# Substitutions in a minibinder against a type III secretion system regulatory protein

The target is a type III secretion system regulatory protein from Enterobacterales.

Target sequence: MKMLFFQSENQSWRIEKRSFFICARLLAFIDYARDFSKMTAVGTNFDINQQIFYIKEGSGTLEHLIINEALKDESQLEPLFVTIRHSESYWLILHLISYLDEKKSNIAQIGERYGVSGTHFRRLCKRYLGNCGKSQLRSWRAASSILTTLSTDESLTQIAVDNGFSSASHFSNEIKTLFGITPTEFRRIGQYLYEHKK

Starting binder sequence: MTELEKKMQEIRQKHVEEALDIIEKGMKEGKSPEEITAEVAAHMNEILRKMAAEKNPKIRKNYLQTIELIILFKEGYLDQYKAYLKAKAQ

This is the structural model for those sequences.
């Protein structure tokens, strides 16, 4: 991984590797959640020329910059985000996220589609996620299934079936186990918007 | 359920519920999507602080997962809210 530097008027410092991996993961998630399909990236960490990014003093950590700036439609930090999007860590995470809606692919099958050996893929997951990815996918898939309750009028039974659960009760129990709240609670907030449409 | 698992679930529930409350309250008060986004970001920055101070690596990963869930839910709700605001303006 190439080192990135932040520069203010008085100081410069380099970004720590762990902080960069967390930021690549957050940015990949933000891009996925915003349905950002037109990114220009090559899927590896090549062609990152040394990048010095001017930031205002007091802007916080790189993670803070991602949270505060990447959710905006326009940001002066877009050159930084483009640089992060050229990293292997970003593309590994985005590759995994692309399987949130696919119910049956496991980590081994996802690794095959990434184009490396299963051993190498597990090593990449440990490097960039800190784990083998299986439990991470389960949690992400559960969150993705919950978003369906916000965007449709479908019954909880149909949503459960569409997301590979045997029943609405099974779906509700799993979501409650993972998040401590039910799909009905999530839907209640969305019903405020539904009532105002009518 | 282990004591560790219970703690991680409590962290998830607390912060997800707080983020959803920010979104719901903002929509009821007629705040712009940008104002709501800034308030959710402030909440996620508080989670980042807790994550940085946490020594247990499983709990640190749970904080990061919680931020990711909040991002997904915020974008889902705000997409609908933006559509509502656009339709109302016409």
């Amino acid at each position: 991984m190439k080192m990135l530097f932040f520069q203010s008027e008085n100081q410069s410092w380099r970004i720590e590797k762990r902080s960069f991996f967390i930021c690549a993961r957050l940015l990949a998630f933000i891009d996925y959640a915003r349905d950002f399909s037109k990114m220009t990236a090559v899927g590896t960490n090549f062609d990152i020329n040394q990048q010095i990014f001017y930031i205002k003093e007091g802007s916080g950590t790189l993670e803070h910059l991602i949270i505060n700036e990447a959710l905006k439609d326009e940001s002066q930090l877009e050159p930084l985000f483009v640089t992060i999007r050229h990293s292997e860590s970003y593309w590994l995470i985005l590759h995994l996220i692309s399987y949130l809606d696919e119910k049956k692919s496991n980590i081994a099958q996802i690794g095959e589609r990434y184009g490396v050996s299963g051993t190498h893929f597990r090593r990449l997951c440990k490097r960039y996620l800190g784990n083998c990815g299986k439990s991470q996918l389960r949690s992400w898939r559960a969150a993705s299934s919950i978003l369906t309750t916000l965007s449709t009028d479908e019954s909880l039974t149909q949503i459960a079936v569409d997301n590979g659960f045997s029943s609405a009760s099974h779906f509700s129990n799993e979501i409650k186990t993972l998040f401590g709240i039910t799909p009905t609670e999530f839907r209640r907030i969305g019903q405020y918007l539904y009532e105002h449409k009518k | 359920m282990t004591e560790l698992e219970k703690k991680m679930q409590e962290i998830r529930q607390k912060h997800v519920e707080e983020a959803l409350d920010i979104i719901e309250k903002g929509m009821k008060e007629g705040k712009s999507p940008e104002e709501i986004t800034a308030e959710v970001a402030a909440h996620m920055n508080e989670i980042l602080r807790k994550m940085a101070a946490e020594k247990n690596p499983k709990i640190r990963k749970n904080y990061l997962q919680t931020i990711e869930l909040i991002i997904l839910f915020k974008e889902g709700y705000l997409d609908q809210y933006k559509a509502y605001l656009k339709a109302k303006a016409q």

Every structure and outcome below is a prediction, and none rests on a binding experiment.

## 1. Q9E, E75Q and Y84A

The variant carrying Q9E, E75Q and Y84A ranks far lower than the starting design, which remains the baseline. In that design, binder Gln9 hydrogen-bonds to the backbone of target Lys176, Glu75 rests against target Ala33 and Arg34, and Tyr84 meets target His196. The variant has no reliable placement on the target, and the loss cannot be assigned to any one substitution.

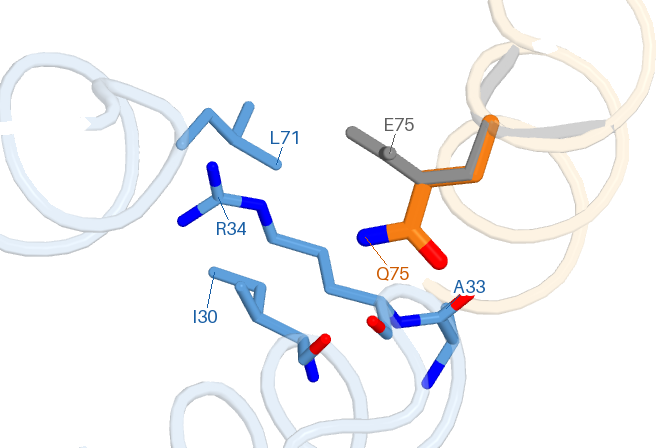
E75Q is overlaid on the baseline pose, with the old side chain gray, the new one orange, and target Ile30, Ala33, Arg34 and Leu71 blue. Each close-up shows one of several predicted models, with close polar atoms joined by dashes; the discussion ignores those that don't recur across predictions.

## 2. F73E

F73E is strongly disfavored by the calculation and is not kept. Phe73, on the binder's third helix, lies among target Ile146, Leu147 and Phe186. With glutamate there, no dependable complex is predicted, probably because these hydrophobic residues cannot compensate a carboxylate for the water it would have to shed.

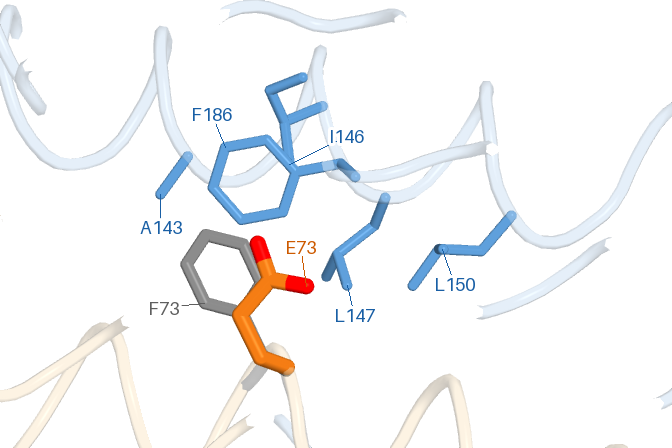
F73E is overlaid on the baseline pose beside target Ile146, Leu147 and Phe186.

## 3. Q65N, E68L and E75M

Together, Q65N, E68L and E75M are predicted to be very harmful, so the baseline stands. All lie on the binder's third helix. Gln65 originally hydrogen-bonds to target Gln136, while Glu68 forms a salt bridge with target Arg25 and a hydrogen bond with target Trp140. Asparagine has less reach than glutamine, and the other substitutions remove negative charges beside target Arg25 and Arg34. Any of these changes could explain why the variant finds no convincing pose.

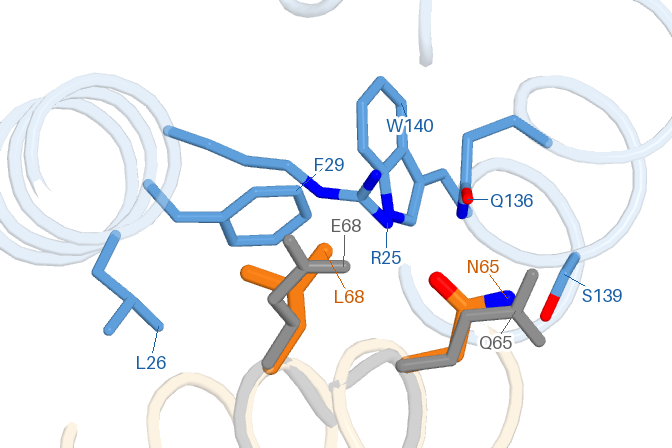
E68L and Q65N are overlaid on the baseline pose near target Arg25, Phe29, Gln136 and Trp140.

## 4. E68L, L69K and K74E

A binder with E68L, L69K and K74E is predicted to bind much more weakly and is set aside. Besides removing the Glu68 carboxylate, it puts a charge where binder Leu69 touches target Phe179 and reverses the charge of binder Lys74, next to target Leu71. Its position on the target is too uncertain for new contacts to be described.

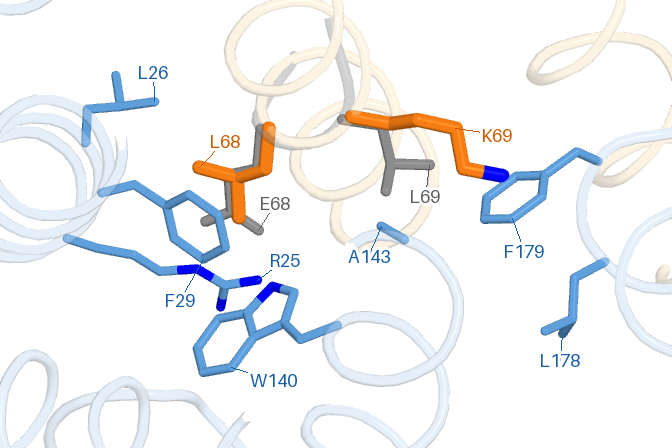
E68L and L69K are overlaid on the baseline pose near target Arg25, Trp140 and Phe179.

## 5. E68L

On its own, E68L ranks lower than the baseline and is dropped. The binder adopts a different pose, in which Leu68 lies against target Phe29, Trp140 and Ala143 and hydrogen-bonds to that tryptophan through its backbone. These contacts apparently do not make up for the lost salt bridge to target Arg25. The penalty is smaller than in variants 3 and 4, suggesting that their other substitutions add harm.

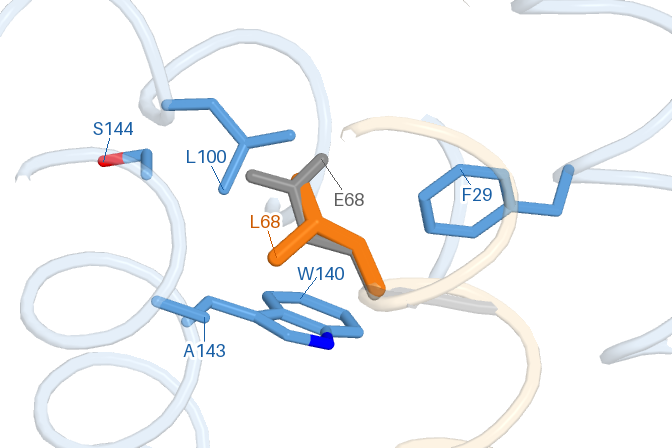
E68L is shown near target Phe29, Trp140 and Ala143, with the old binder laid onto the new pose.

## 6. L72F

The calculation disfavors L72F, and leucine stays. Binder Leu72 fits among target Phe29, Tyr32, Ala33 and Leu147, whereas the variant cannot be placed with confidence. Both side chains are hydrophobic, so the likely difficulty is the size and rigid shape of the ring.

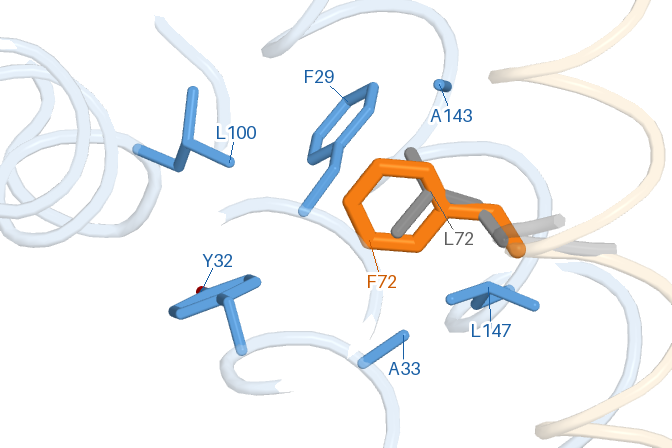
L72F is shown with target Phe29, Tyr32, Ala33 and Leu147.

## 7. A41M, R60A and F73Y

The combination of A41M, R60A and F73Y ranks far lower, leaving the baseline unchanged. Binder Ala41, on the second helix, only grazes target Ile67 and Asn68, and methionine may crowd them. F73Y brings a hydroxyl toward the hydrophobic patch around target Ile146, while R60A removes a positive charge near target Arg18, which should ease repulsion. No reliable pose emerges, and the individual effects remain unresolved.

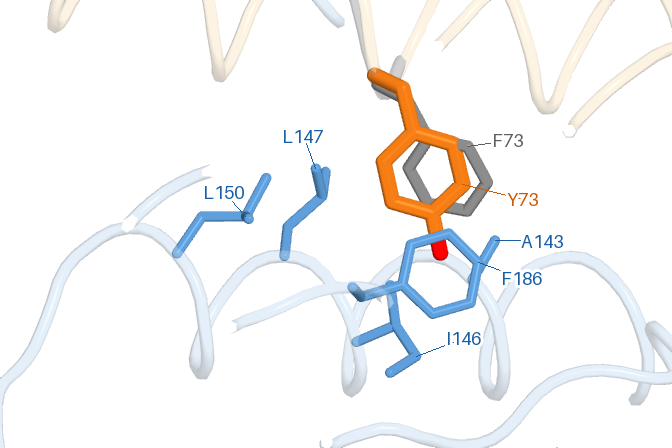
F73Y is overlaid on the baseline pose beside target Ile146, Leu147 and Phe186.

## 8. K61E

With K61E, the binder is predicted to bind much more tightly, and this variant becomes the baseline. Lys61, on the binder's third helix, makes only marginal contact with target Leu129, Gly130 and Asn131. Glu61 forms a salt bridge with target Arg25 and hydrogen bonds with target Asn131 and Gln136. The reversal plausibly helps both by removing a positive charge near the arginine and by supplying a partner for it.

Contacts also shift on the first helix, where binder Gln13 now hydrogen-bonds to the backbone of target Lys176 and Thr177, and binder Gln9 loses its bond to that stretch.

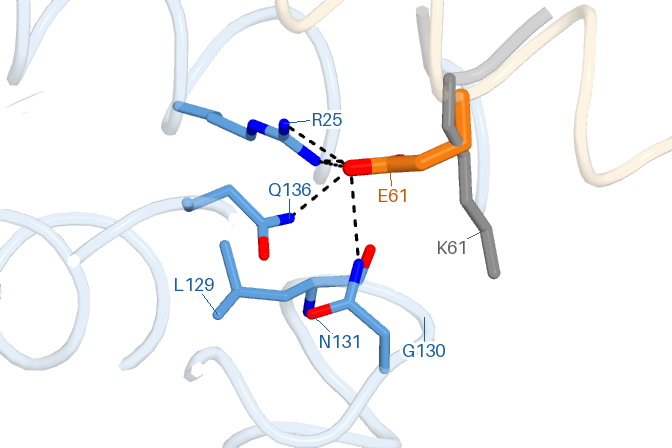
K61E is shown with target Arg25, Asn131 and Gln136.

## 9. E61T, F73M and Y77L

As a group, E61T, F73M and Y77L are predicted to be harmless, but they bring no clear gain and are not adopted. Binder Thr61 has no persistent target contact. Met73 keeps target Phe179 and Phe186 but loses Ala143, Ile146 and Leu147. Leu77 preserves the tyrosine's packing against target Leu150, Phe186 and Ile189, without its hydrogen bond to the Phe186 backbone.

The lost contacts do not explain the unchanged ranking, although a regained hydrogen bond from binder Gln65 to target Gln136 may compensate. Possibly much of the benefit of K61E comes simply from removing the lysine.

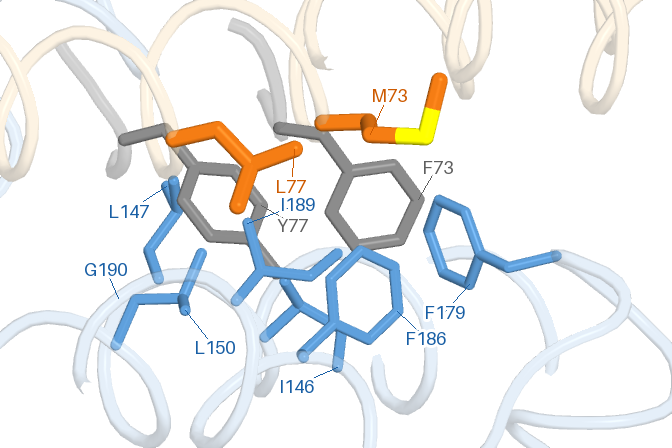
Y77L and F73M are shown with target Leu150, Phe179, Phe186 and Ile189.

## 10. E17R, R49D and Q80L

The variant with E17R, R49D and Q80L ranks higher, and all three join K61E in the baseline. On the binder's second helix, Arg49 only brushes target His64, whereas Asp49 hydrogen-bonds to it. On the third, Leu80 trades the glutamine's hydrogen bond to target Lys197 for packing against target Leu193 and Tyr194, a surface suited to a nonpolar side chain. Binder position 17 has no lasting target contact before or after. The new contacts at 49 and 80 are plausible sources of the gain, but neither is tested alone.

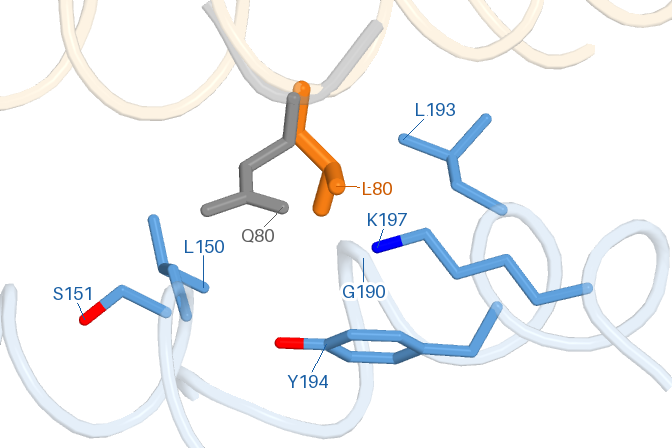
Q80L is shown with target Leu150, Leu193, Tyr194 and Lys197.

## 11. M44L, E68A and Y84K

Combining M44L, E68A and Y84K is predicted to be harmful, and the baseline is retained. Binder Leu44 touches target Ile67, as methionine does. Lys84 keeps contact with target His196 but exchanges Leu193 for Tyr192. Ala68 still meets target Phe29 and Trp140, yet forms neither the salt bridge to Arg25 nor the hydrogen bond to Trp140. Variant 5 makes that loss a reasonable suspect, though the other substitutions may contribute.

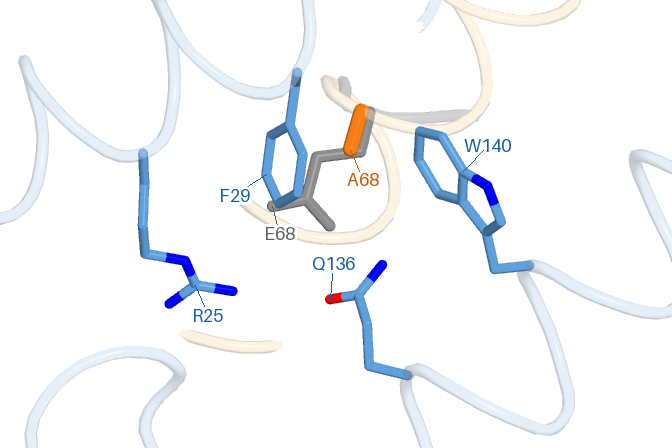
E68A is shown with target Arg25, Phe29, Gln136 and Trp140.

## 12. E75I, Y77N and L80I

Weaker binding is predicted for E75I, Y77N and L80I together, so none is carried forward. Binder Ile75 keeps target Ala33 but loses Arg34. Asn77 scarcely reaches target Leu150 and gives up the tyrosine's contacts with target Phe186 and Ile189. Ile80 lies against target Leu150 instead of Leu193 and Tyr194. Thinner coverage of this hydrophobic surface is a likely cause.

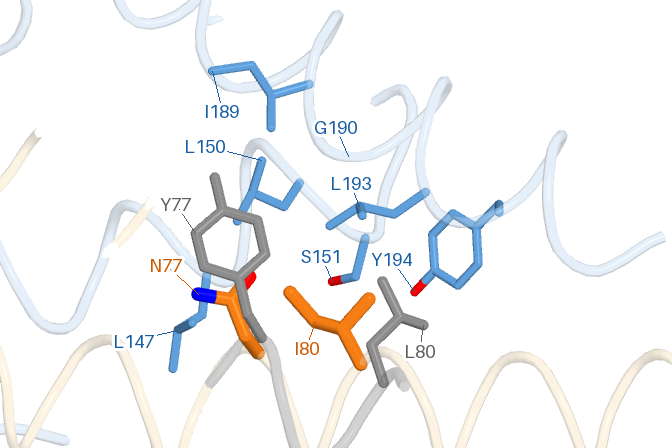
Y77N and L80I are shown with target Leu150, Ile189, Leu193 and Tyr194.

## 13. T37S

T37S ranks lower, and threonine is retained. Thr37, on the binder's second helix, rests against Leu71 in a target loop, while serine makes no consistent contact. Serine lacks only a methyl group, which suggests that this small nonpolar contact matters. More distant changes, including loss of the hydrogen bond from binder Glu61 to target Gln136, may add to the cost.

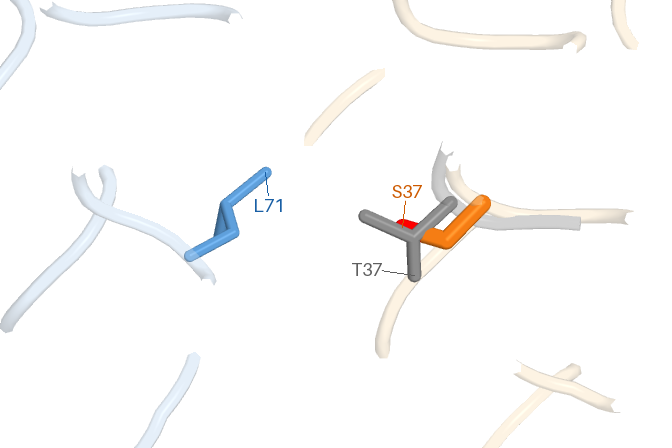
T37S is shown beside target Leu71.

## 14. Y84F

Y84F is predicted to be harmless, ranking about level with the baseline, which keeps its tyrosine. Either ring at this position, late in the binder's third helix, lies against target Leu193 and His196. The hydroxyl therefore appears dispensable.

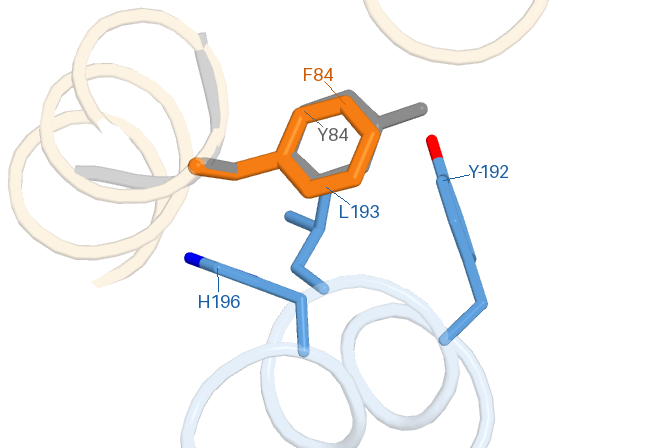
Y84F is shown with target Tyr192, Leu193 and His196.

## 15. M44L, E68L and K74H

The set M44L, E68L and K74H is disfavored by the calculation and is not kept. Binder position 44 still meets target Ile67, and position 74 remains at the fringe of target Leu71. Leu68 lies against target Arg25, Leu26 and Phe29 but lacks the glutamate's salt bridge and hydrogen bond. Binder Gln65 gains a hydrogen bond to target Trp140, and binder Glu75 a salt bridge to target Arg34, apparently without offsetting the loss.

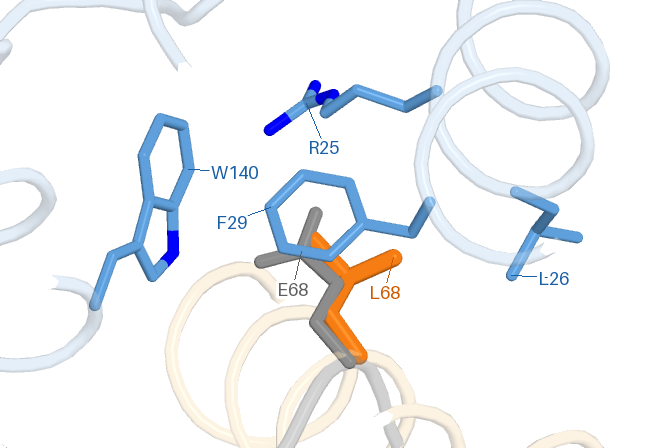
E68L is shown with target Arg25, Leu26, Phe29 and Trp140.

## 16. Q13M, M44L and E61H

With Q13M, M44L and E61H, the binder is predicted to bind more weakly, so the baseline holds. Binder Met13 touches target Gly180 but cannot reproduce the glutamine's hydrogen bonds to the target backbone. His61 hydrogen-bonds to target Arg25 and Asn131, with no salt bridge. Either polar loss could matter. Leu44 again keeps target Ile67, but every variant containing M44L ranks lower, so it cannot be assumed harmless.

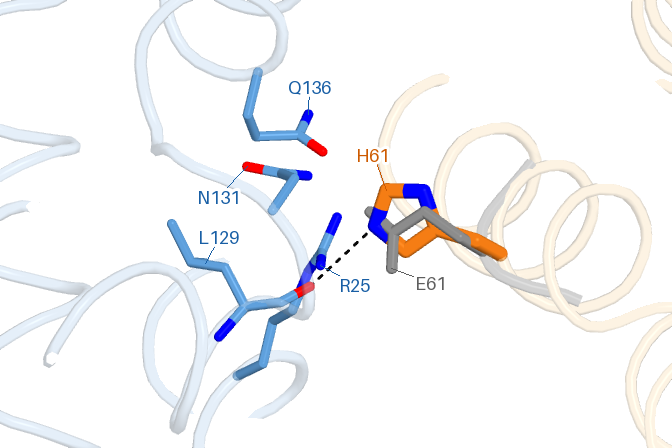
E61H is shown with target Arg25, Asn131 and Gln136.

## 17. V16N

V16N leaves the ranking essentially unchanged and is not adopted. Val16, on the binder's first helix, makes slight contact with target Phe179, and asparagine hydrogen-bonds to that residue's backbone. Nearby, binder Arg12 gains a bond to the target backbone, while binder Gln9 and Gln13 lose theirs to target Thr177 and Lys176, respectively. The network seems to be rearranged with little net effect.

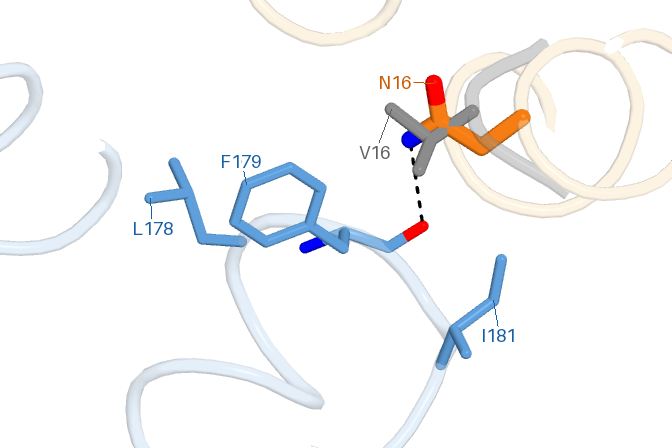
V16N is shown with target Leu178, Phe179 and Ile181.

## The resulting design and what the target favors

The best design is variant 10, which carries E17R, R49D, K61E and Q80L. It ranks far higher than the starting design, and its interface is predicted with confidence.

Final binder sequence: MTELEKKMQEIRQKHVREALDIIEKGMKEGKSPEEITAEVAAHMNEILDKMAAEKNPKIRENYLQTIELIILFKEGYLDLYKAYLKAKAQ

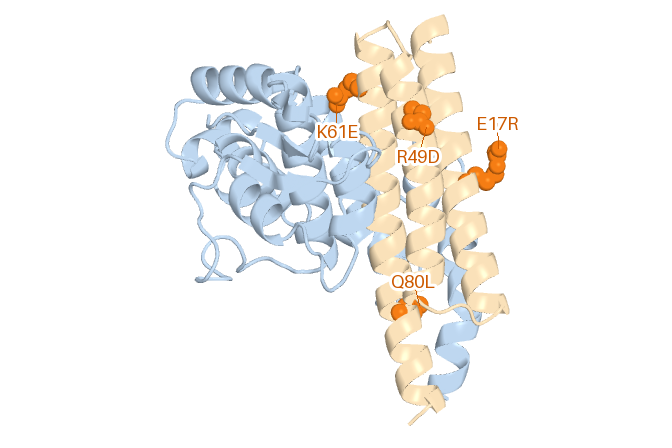
The final complex is shown with the target pale blue, the binder pale orange, and the side chains that differ from the start as orange spheres.

The binder's third helix carries most of the modelled interface. Near target Arg25, the predictions favor glutamate at binder positions 61 and 68, where it also hydrogen-bonds to target Gln136 and Trp140, respectively. Every variant that replaces Glu68 ranks lower. At 61, avoiding lysine may matter most, since threonine is tolerated in one combination.

Farther along this helix, the predictions favor hydrophobic side chains of suitable shape: leucine at 72 against target Phe29 and Tyr32, phenylalanine at 73 and tyrosine at 77 around target Phe186, and leucine at 80 and an aromatic ring at 84 beside target Leu193. Methionine at 73 and leucine at 77 are tolerated together, and the support for Leu80 comes only from combined substitutions.

On the flanking helices, the favored design has threonine at 37 against target Leu71. Less directly supported are binder Gln13 along the backbone of target Lys176 and Thr177, Met44 against target Ile67, and Asp49 beside target His64.

In the binder, the predictions argue most clearly against lysine at 61, leucine at 68, phenylalanine at 72, glutamate at 73 and serine at 37. Tyrosine at 73, lysine at 69 and asparagine at 77 are also suspect, although each appears only alongside other substitutions.